A leucine in a loop of the target, a bacterial DUF4258 domain-containing protein, sits where both chains of the starting antibody Fv meet it. The structures and binding changes described here all come from computation, not from measurement.

Target: MPYVLTAHAADAMEKRNIRREWLESVLVAPGRKSPDLVDSSLEHWLRIIPEHDNRVLRVIVNIQANPLRVVTLYFDRTVRGQL

Starting design: VH: EVQLQESGPSLVKPSQTLSLTCSVTGDSITSNPWSWIRKFPGNKLEYMGYIYNARNINYHPSLKSRISITRDTSKNQYYLQLNSVTTEDTATYYCARLLGSYWGQGTSVTVSS VL: DIVLTQSPATLSVTPGDSVSLSCRASQSVEALVHWYQQKSHESPRLLIKYSFLRDSGIPSRFSGSGSGTDFTLSINSVETEDFGMYFCQQVLGKVYTFGGGTKLEIK

The two are predicted to dock like this:
């Protein structure tokens, strides 16, 4: 699946040590998708990352962009264990 | 063009129930979540809750015991019910698409004896 | 609970000045901050999503930055139409807290 990162998303991955393989696992096989609550072009794609203590990686993507655009991403502590 | 319009009473007595209607045109209320947000005197904004559908409703924890948000898809309207109001519920009430991508014009509600 | 503190409470400027408005969160909210503008006698308008992403139709003189706990809305060369209230909102979790606002007024 082709995708691009915003400069912000690329910076977030570097500063927070988010591995590209984790991002790509979410994009290939998200465990949950939900709509964004302010921008209808955005979705939230979530997946448990077993090799990182089963933390949930949330990826905010622009699904109307071609290629898919990753806007930002982070490990979401508020939904840990709830996926 | 999406438009939201609040309607309801401008004056409610303490201990009564505040009931407001949001009428939506230019979009279907089934296509995304719809919120209620209020602004107190002194410019403090408070998110109150949203409804997406019968199984996906969110309420601010401080209001959970007395708030109800419902909808009527045939009228393309959704509703706020706030029970047991006090003077501290005096505010301008807004309906909003999502958490605020579009806002209604707001309706001023005063809670007073 | 996550508290958002906006500063200053009031910012008095002359049109043409460049300004920065601060929003600080009591705990990390990642990049999950939105900014709204509310002019006198108008409803709020969404300006910035996710700390940095301008909403459609928002002039490029508005920009946002920050992640974690410190967030900034910048207005490069304030225009007379920009005076009013500015609110930040955090959207981590499901409580969606607003800051107390900054009033931008003419000097």
């Amino acid at each position: 699946m082709p995708y691009v990162l915003t400069a912000h998303a690329a910076d977030a991955m570097e500063k927070r040590n988010i591995r590209r393989e984790w991002l790509e696992s979410v994009l290939v096989a998200p465990g949950r998708k939900s709509p964004d609550l302010v921008d209808s072009s955005l979705e939230h794609w979530l997946r448990i990352i077993p090799e990182h203590d089963n933390r949930v990686l949330r990826v905010i993507v622009n699904i109307q962009a071609n290629p898919l655009r990753v806007v930002t991403l982070y490990f979401d502590r508020t939904v840990r264990g709830q996926l | 063009e999406v438009q939201l319009q609040e309607s309801g009473p401008s004056l409610v007595k303490p201990s009564q129930t505040l009931s407001l209607t949001c009428s939506v045109t230019g979009d279907s209320i089934t296509s995304n979540p719809w919120s209620w947000i209020r602004k107190f005197p002194g410019n403090k904004l408070e998110y109150m809750g949203y409804i997406y559908n019968a199984r996906n409703i969110n309420y601010h924890p401080s209001l959970k015991s007395r708030i109800s948000i419902t909808r009527d898809t045939s009228k393309n309207q959704y509703y706020l019910q706030l029970n047991s109001v006090t003077t501290e519920d005096t505010a301008t009430y807004y309906c909003a698409r999502l958490l605020g991508s579009y806002w209604g014009q707001g309706t001023s509600v005063t809670v007073s004896s | 609970d996550i508290v958002l503190t906006q500063s200053p409470a009031t910012l008095s400027v002359t049109p043409g000045d460049s300004v920065s408005l601060s929003c600080r969160a009591s705990q990390s909210v990642e990049a999950l901050v939105h900014w709204y503008q509310q002019k006198s006698h108008e409803s709020p308008r969404l300006l910035i999503k996710y700390s940095f992403l301008r909403d459609s139709g928002i002039p490029s003189r508005f920009s946002g930055s920050g992640s974690g706990t410190d967030f900034t809305l910048s207005i490069n060369s304030v225009e007379t139409e920009d005076f009013g209230m500015y609110f930040c909102q955090q959207v981590l979790g499901k409580v969606y807290t607003f800051g107390g606002g900054t009033k931008l007024e003419i000097k």

Numbering runs sequentially along each chain, not by an antibody scheme. Binder residues are marked VH or VL, and unmarked residues are the target's. The leucine is L37, in the loop from D36 to S40. The site also includes strand residues such as Y74 and helix residues such as H8 and R16.

## Variant 1

Q: With VH L99V + VL L92Y, would predicted binding get stronger?

A: No, it would weaken sharply. VH L99, in CDR-H3, packs against L37 and shares a backbone hydrogen bond with it, while VL L92, in CDR-L3, rests on Y74 and T78. Valine shortens one side chain and tyrosine enlarges the other. No reliable pose emerges, and either edit could be responsible.

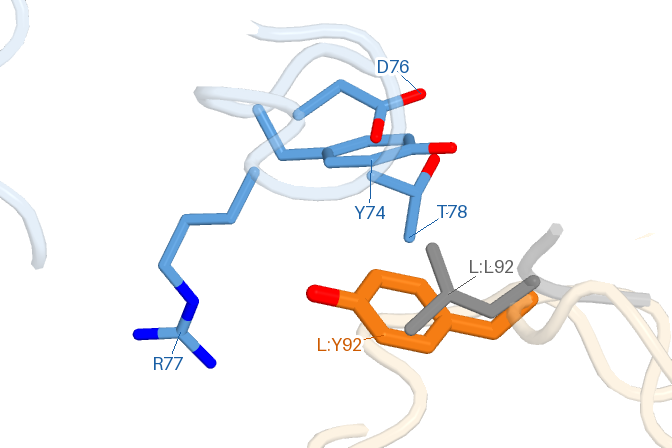
VL L92Y near Y74, D76, R77 and T78, with the old side chain gray, the new one orange and target residues blue. These views use one predicted model apiece and draw its polar contacts as dashes; the text goes by what most predictions agree on, which may be fewer bonds.

## Variant 2

Q: Is VH R97F + VH L98F likely to harm binding?

A: Yes, likely very harmful. In CDR-H3, VH R97 only grazes S40, whereas VH L98 lies against L37 and V38. Adjacent rigid rings may crowd this loop, but the modelled complex is too uncertain to tell.

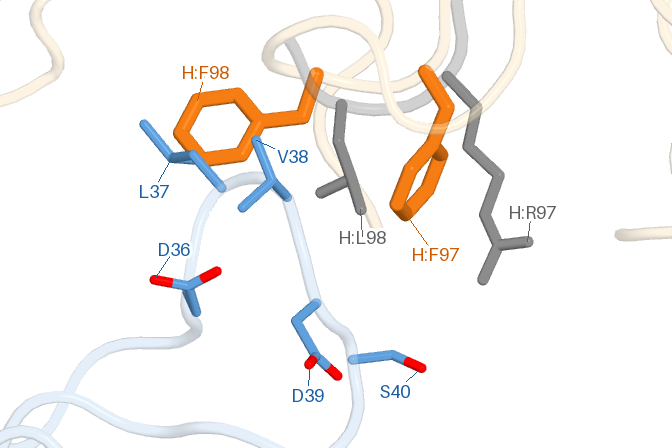
VH R97F + VH L98F laid onto the earlier design's pose, beside D36 to S40.

## Variant 3

Q: Would you expect VL L92F to loosen the binder's hold?

A: Yes, the predicted hold loosens greatly, and docking becomes uncertain. This lone edit stays hydrophobic, which suggests that the spot against Y74 and T78 suits leucine's shape better than a flat ring. That could also explain variant 1.

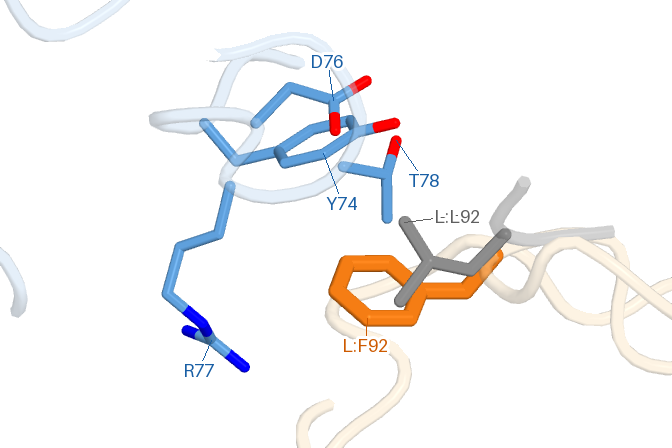
VL L92F near Y74, D76, R77 and T78.

## Variant 4

Q: What is the predicted net effect of VH L99V + VL L32I?

A: A large loss in binding. VH L99 meets L37, and VL L32, in CDR-L1, meets Y74. Both replacements branch closer to the backbone and may fit less well, though there is no dependable pose to check.

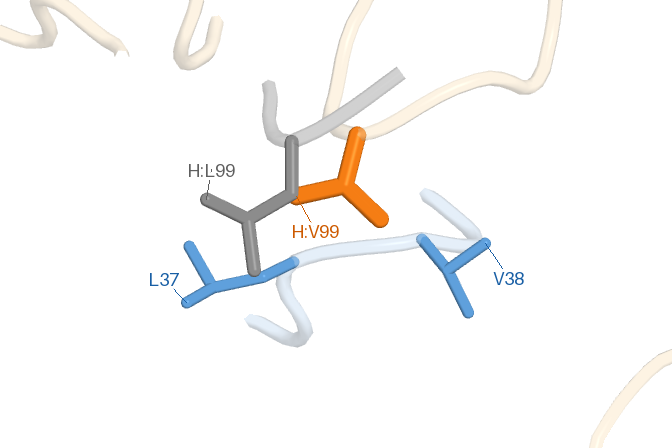
VH L99V beside L37 and V38.

## Variant 5

Q: If the binder carried VH P33R + VL K49R, would modelled binding strengthen?

A: No, it would be far weaker, with no settled pose. VH P33, in CDR-H1, touches L37, and framework residue VL K49 lies along V38 and forms a salt bridge with D39. The first edit puts charge beside a nonpolar side chain, and the second keeps the charge but changes its shape. Their effects cannot be separated.

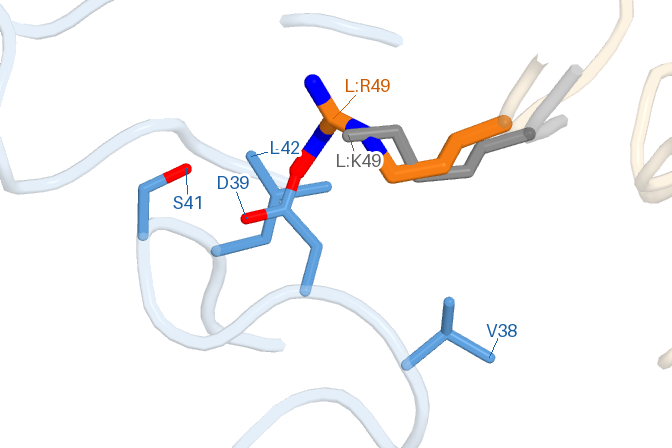
VL K49R near V38, D39, S41 and L42.

## Variant 6

Q: Is VL Y50N + VL F52L likely to be harmful?

A: Yes, a steep drop in binding is predicted. In CDR-L2, VL Y50 hydrogen-bonds to D36 and H44 and packs against D36, L42 and I60, while VL F52 leans on H8. The new contacts are unresolved, but asparagine probably lacks the reach and surface to replace tyrosine.

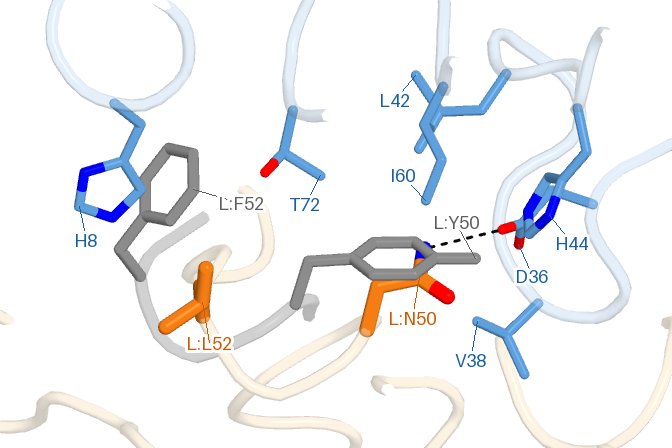
VL Y50N + VL F52L among H8, D36, V38, L42, H44, I60 and T72.

## Variant 7

Q: Would you expect VH L99I + VL L53M to loosen the hold?

A: No, it is predicted to tighten. VH I99 keeps the packing and backbone hydrogen bond with L37. In CDR-L2, VL L53 only brushes D39, L42 and V71, whereas the longer, flexible methionine settles against V71. VL L46 also gains contact with V38. Better nonpolar packing may explain the gain, though neither edit is tested alone. Both carry forward into the best design so far.

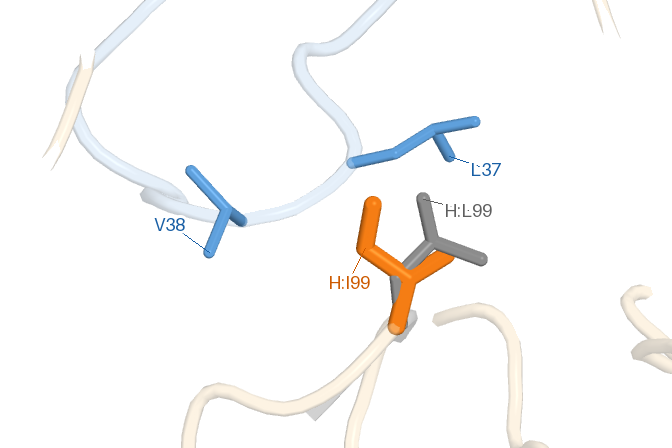
VH L99I beside L37 and V38.

## Variant 8

Q: What net effect is computed for VL F52Y + VL L92G?

A: A heavy loss in binding against the best design so far. VL F52, now touching H8 and V71, gains a hydroxyl, while VL L92 loses the side chain that meets Y74 and T78. Either could explain why the binder can no longer be placed reliably.

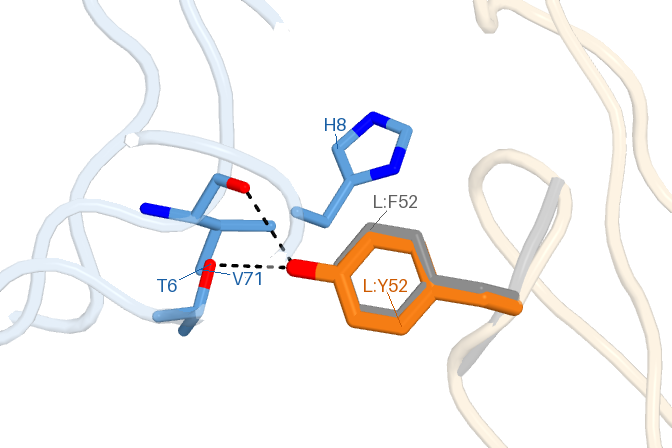
VL F52Y near T6, H8 and V71.

## Variant 9

Q: With VL H34Y, would predicted binding get stronger?

A: No, it would weaken greatly. VL H34, in CDR-L1, sits against V38. Tyrosine alone is enough to leave the pose in doubt, perhaps because its longer side chain has no room beside the target loop.

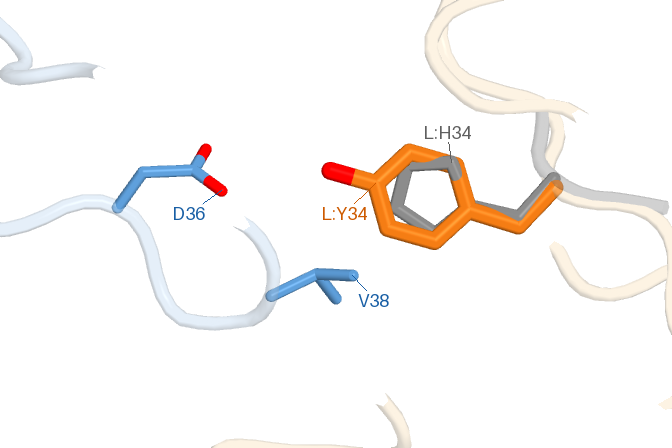
VL H34Y near D36 and V38.

## Variant 10

Q: Is VH Y50R + VL F52L likely to harm binding?

A: Yes, likely severely. VH Y50, in CDR-H2, lies at the edge of L37, and VL F52 covers H8 and V71. Charge near the leucine or loss of the ring on H8 may be the cost, but no trustworthy pose shows which.

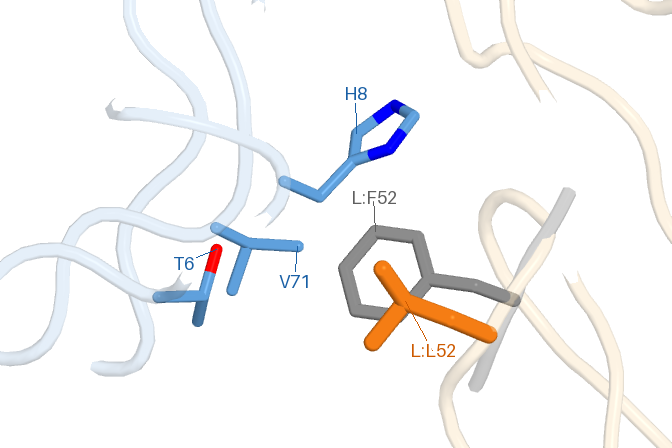
VL F52L near T6, H8 and V71.

## Variant 11

Q: Would you expect VH N32K + VH R55G to loosen the hold?

A: No, the modelled hold tightens. These CDR-H1 and CDR-H2 positions make no lasting contact with the target before or after, so contacts do not explain the gain. An effect on loop shape or charge distribution is possible. Both edits join the best design so far.

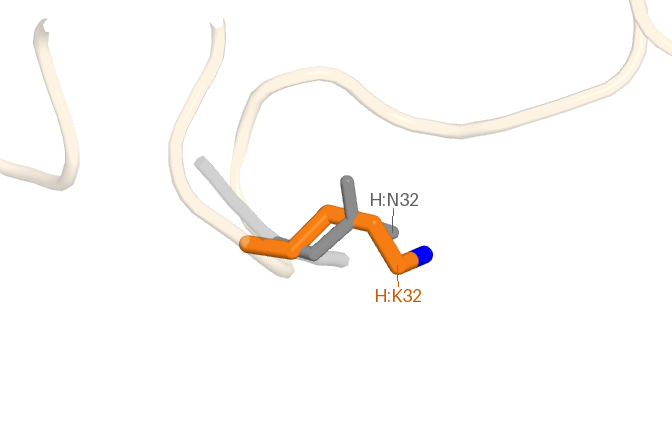
VH N32K, with no target residue close enough to draw.

## Variant 12

Q: What is the predicted net effect of VH N53S + VL L32I?

A: A large loss in binding. VH position 53, in CDR-H2, has no steady target contact either way, and VL I32 still meets Y74. However, the VL S28 backbone loses its hydrogen bond to R77, and VL A31 loses contact with H8. Isoleucine may shift CDR-L1, which would also fit variant 4, but it is never tested alone.

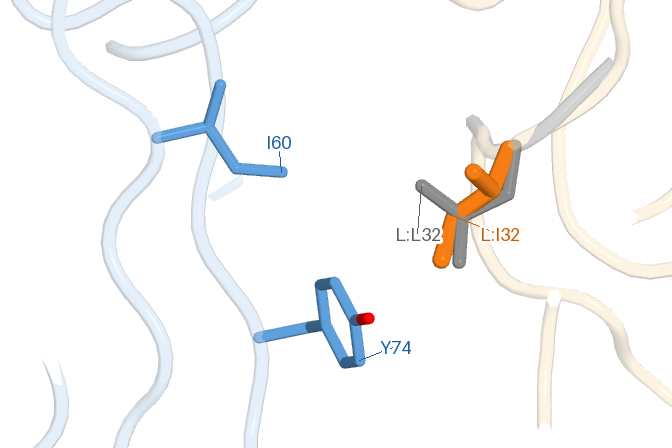
VL L32I near I60 and Y74.

## Variant 13

Q: If the binder carried VL F52L + VL Y96A, would computed binding strengthen?

A: No, it would fall sharply, leaving no clear pose. The edits remove the VL F52 ring from H8 and the CDR-L3 ring of VL Y96 from L37, probably costing packing surface. VL F52L again accompanies a loss, but always with another edit.

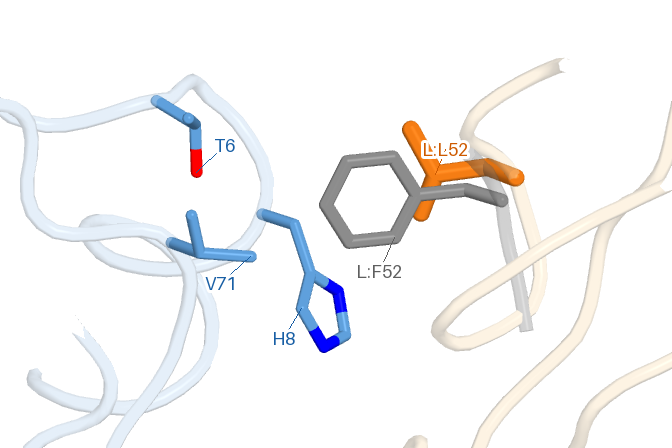
VL F52L beside T6, H8 and V71.

## Variant 14

Q: Is VH L98F + VL L32Q likely to be harmful?

A: Yes, predicted binding suffers greatly. Phenylalanine adds bulk where VH L98 meets L37 and V38, and glutamine puts a polar group where VL L32 meets Y74. Both are plausible causes, and the pose is too unsure to choose.

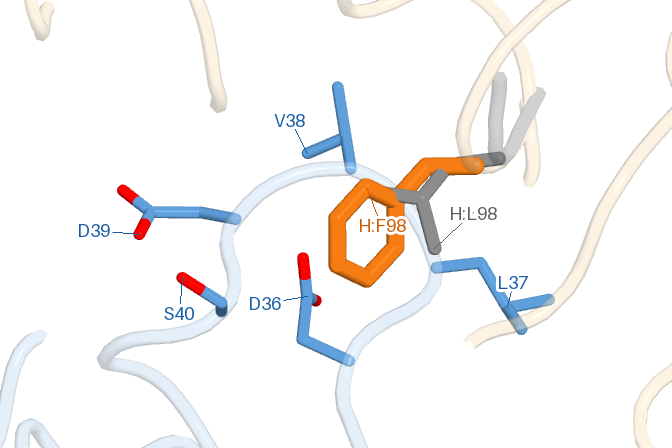
VH L98F beside D36 to S40.

## Variant 15

Q: Would you expect VH L98G to loosen the hold?

A: No, it is predicted to tighten. Leucine packs against L37 and V38, while glycine merely skims L37, so lost contact accompanies a gain. Less bulk or a freer backbone may let CDR-H3 settle better, consistent with the losses in both variants carrying phenylalanine here. The edit is kept.

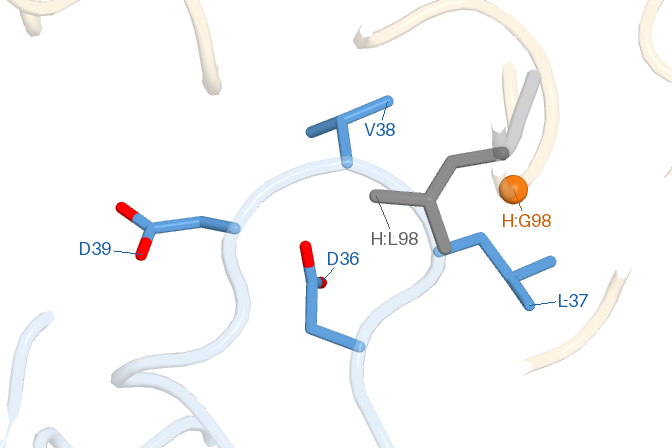
VH L98G beside D36, L37, V38 and D39.

## The final design

The best design overall carries VH N32K + VH R55G + VH L98G + VH L99I + VL L53M. It is predicted to bind far better than the start, with a confidently modelled interface.

Final design: VH: EVQLQESGPSLVKPSQTLSLTCSVTGDSITSKPWSWIRKFPGNKLEYMGYIYNAGNINYHPSLKSRISITRDTSKNQYYLQLNSVTTEDTATYYCARGIGSYWGQGTSVTVSS VL: DIVLTQSPATLSVTPGDSVSLSCRASQSVEALVHWYQQKSHESPRLLIKYSFMRDSGIPSRFSGSGSGTDFTLSINSVETEDFGMYFCQQVLGKVYTFGGGTKLEIK

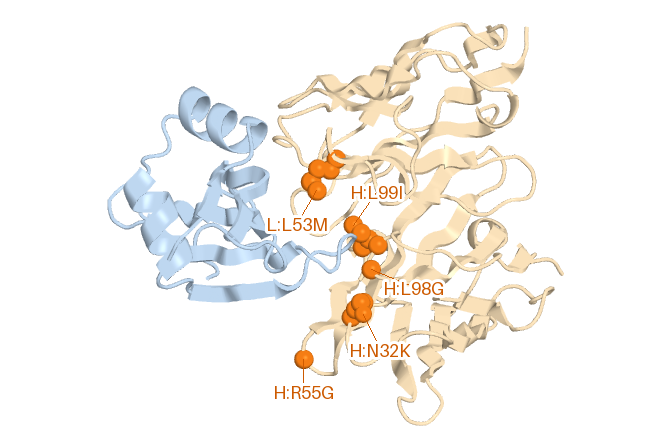
The final complex, with the target pale blue, the binder pale orange and side chains that differ from the start as orange spheres.

## What this target wants

The predictions favor a close, largely nonpolar fit around L37 and V38. VH P33, VH I99 and VL Y96 surround L37, with VH I99 supplying a backbone hydrogen bond. VH I99, VH S101, VL H34, VL L46 and VL K49 meet V38. Glycine is preferred to leucine at VH 98.

Elsewhere, the favored design keeps leucines at VL 32 and VL 92 against Y74, and rings at VH Y52 on P35 and VL F52 on H8. Its polar anchors are VL Y50 with D36 and H44, VL K49 with D39, VL E30 with R16, and VL Q27 and VL S28 with R77. Some of these are never varied, so their role is inferred from structure alone.

The clearest things to avoid are tyrosine at VL 34 and phenylalanine at VL 92, each a large predicted loss by itself. Paired edits also caution, less firmly, against valine at VH 99, phenylalanine at VH 98, arginine near L37, replacing VL L32, and removing the rings at VL 50, 52 and 96.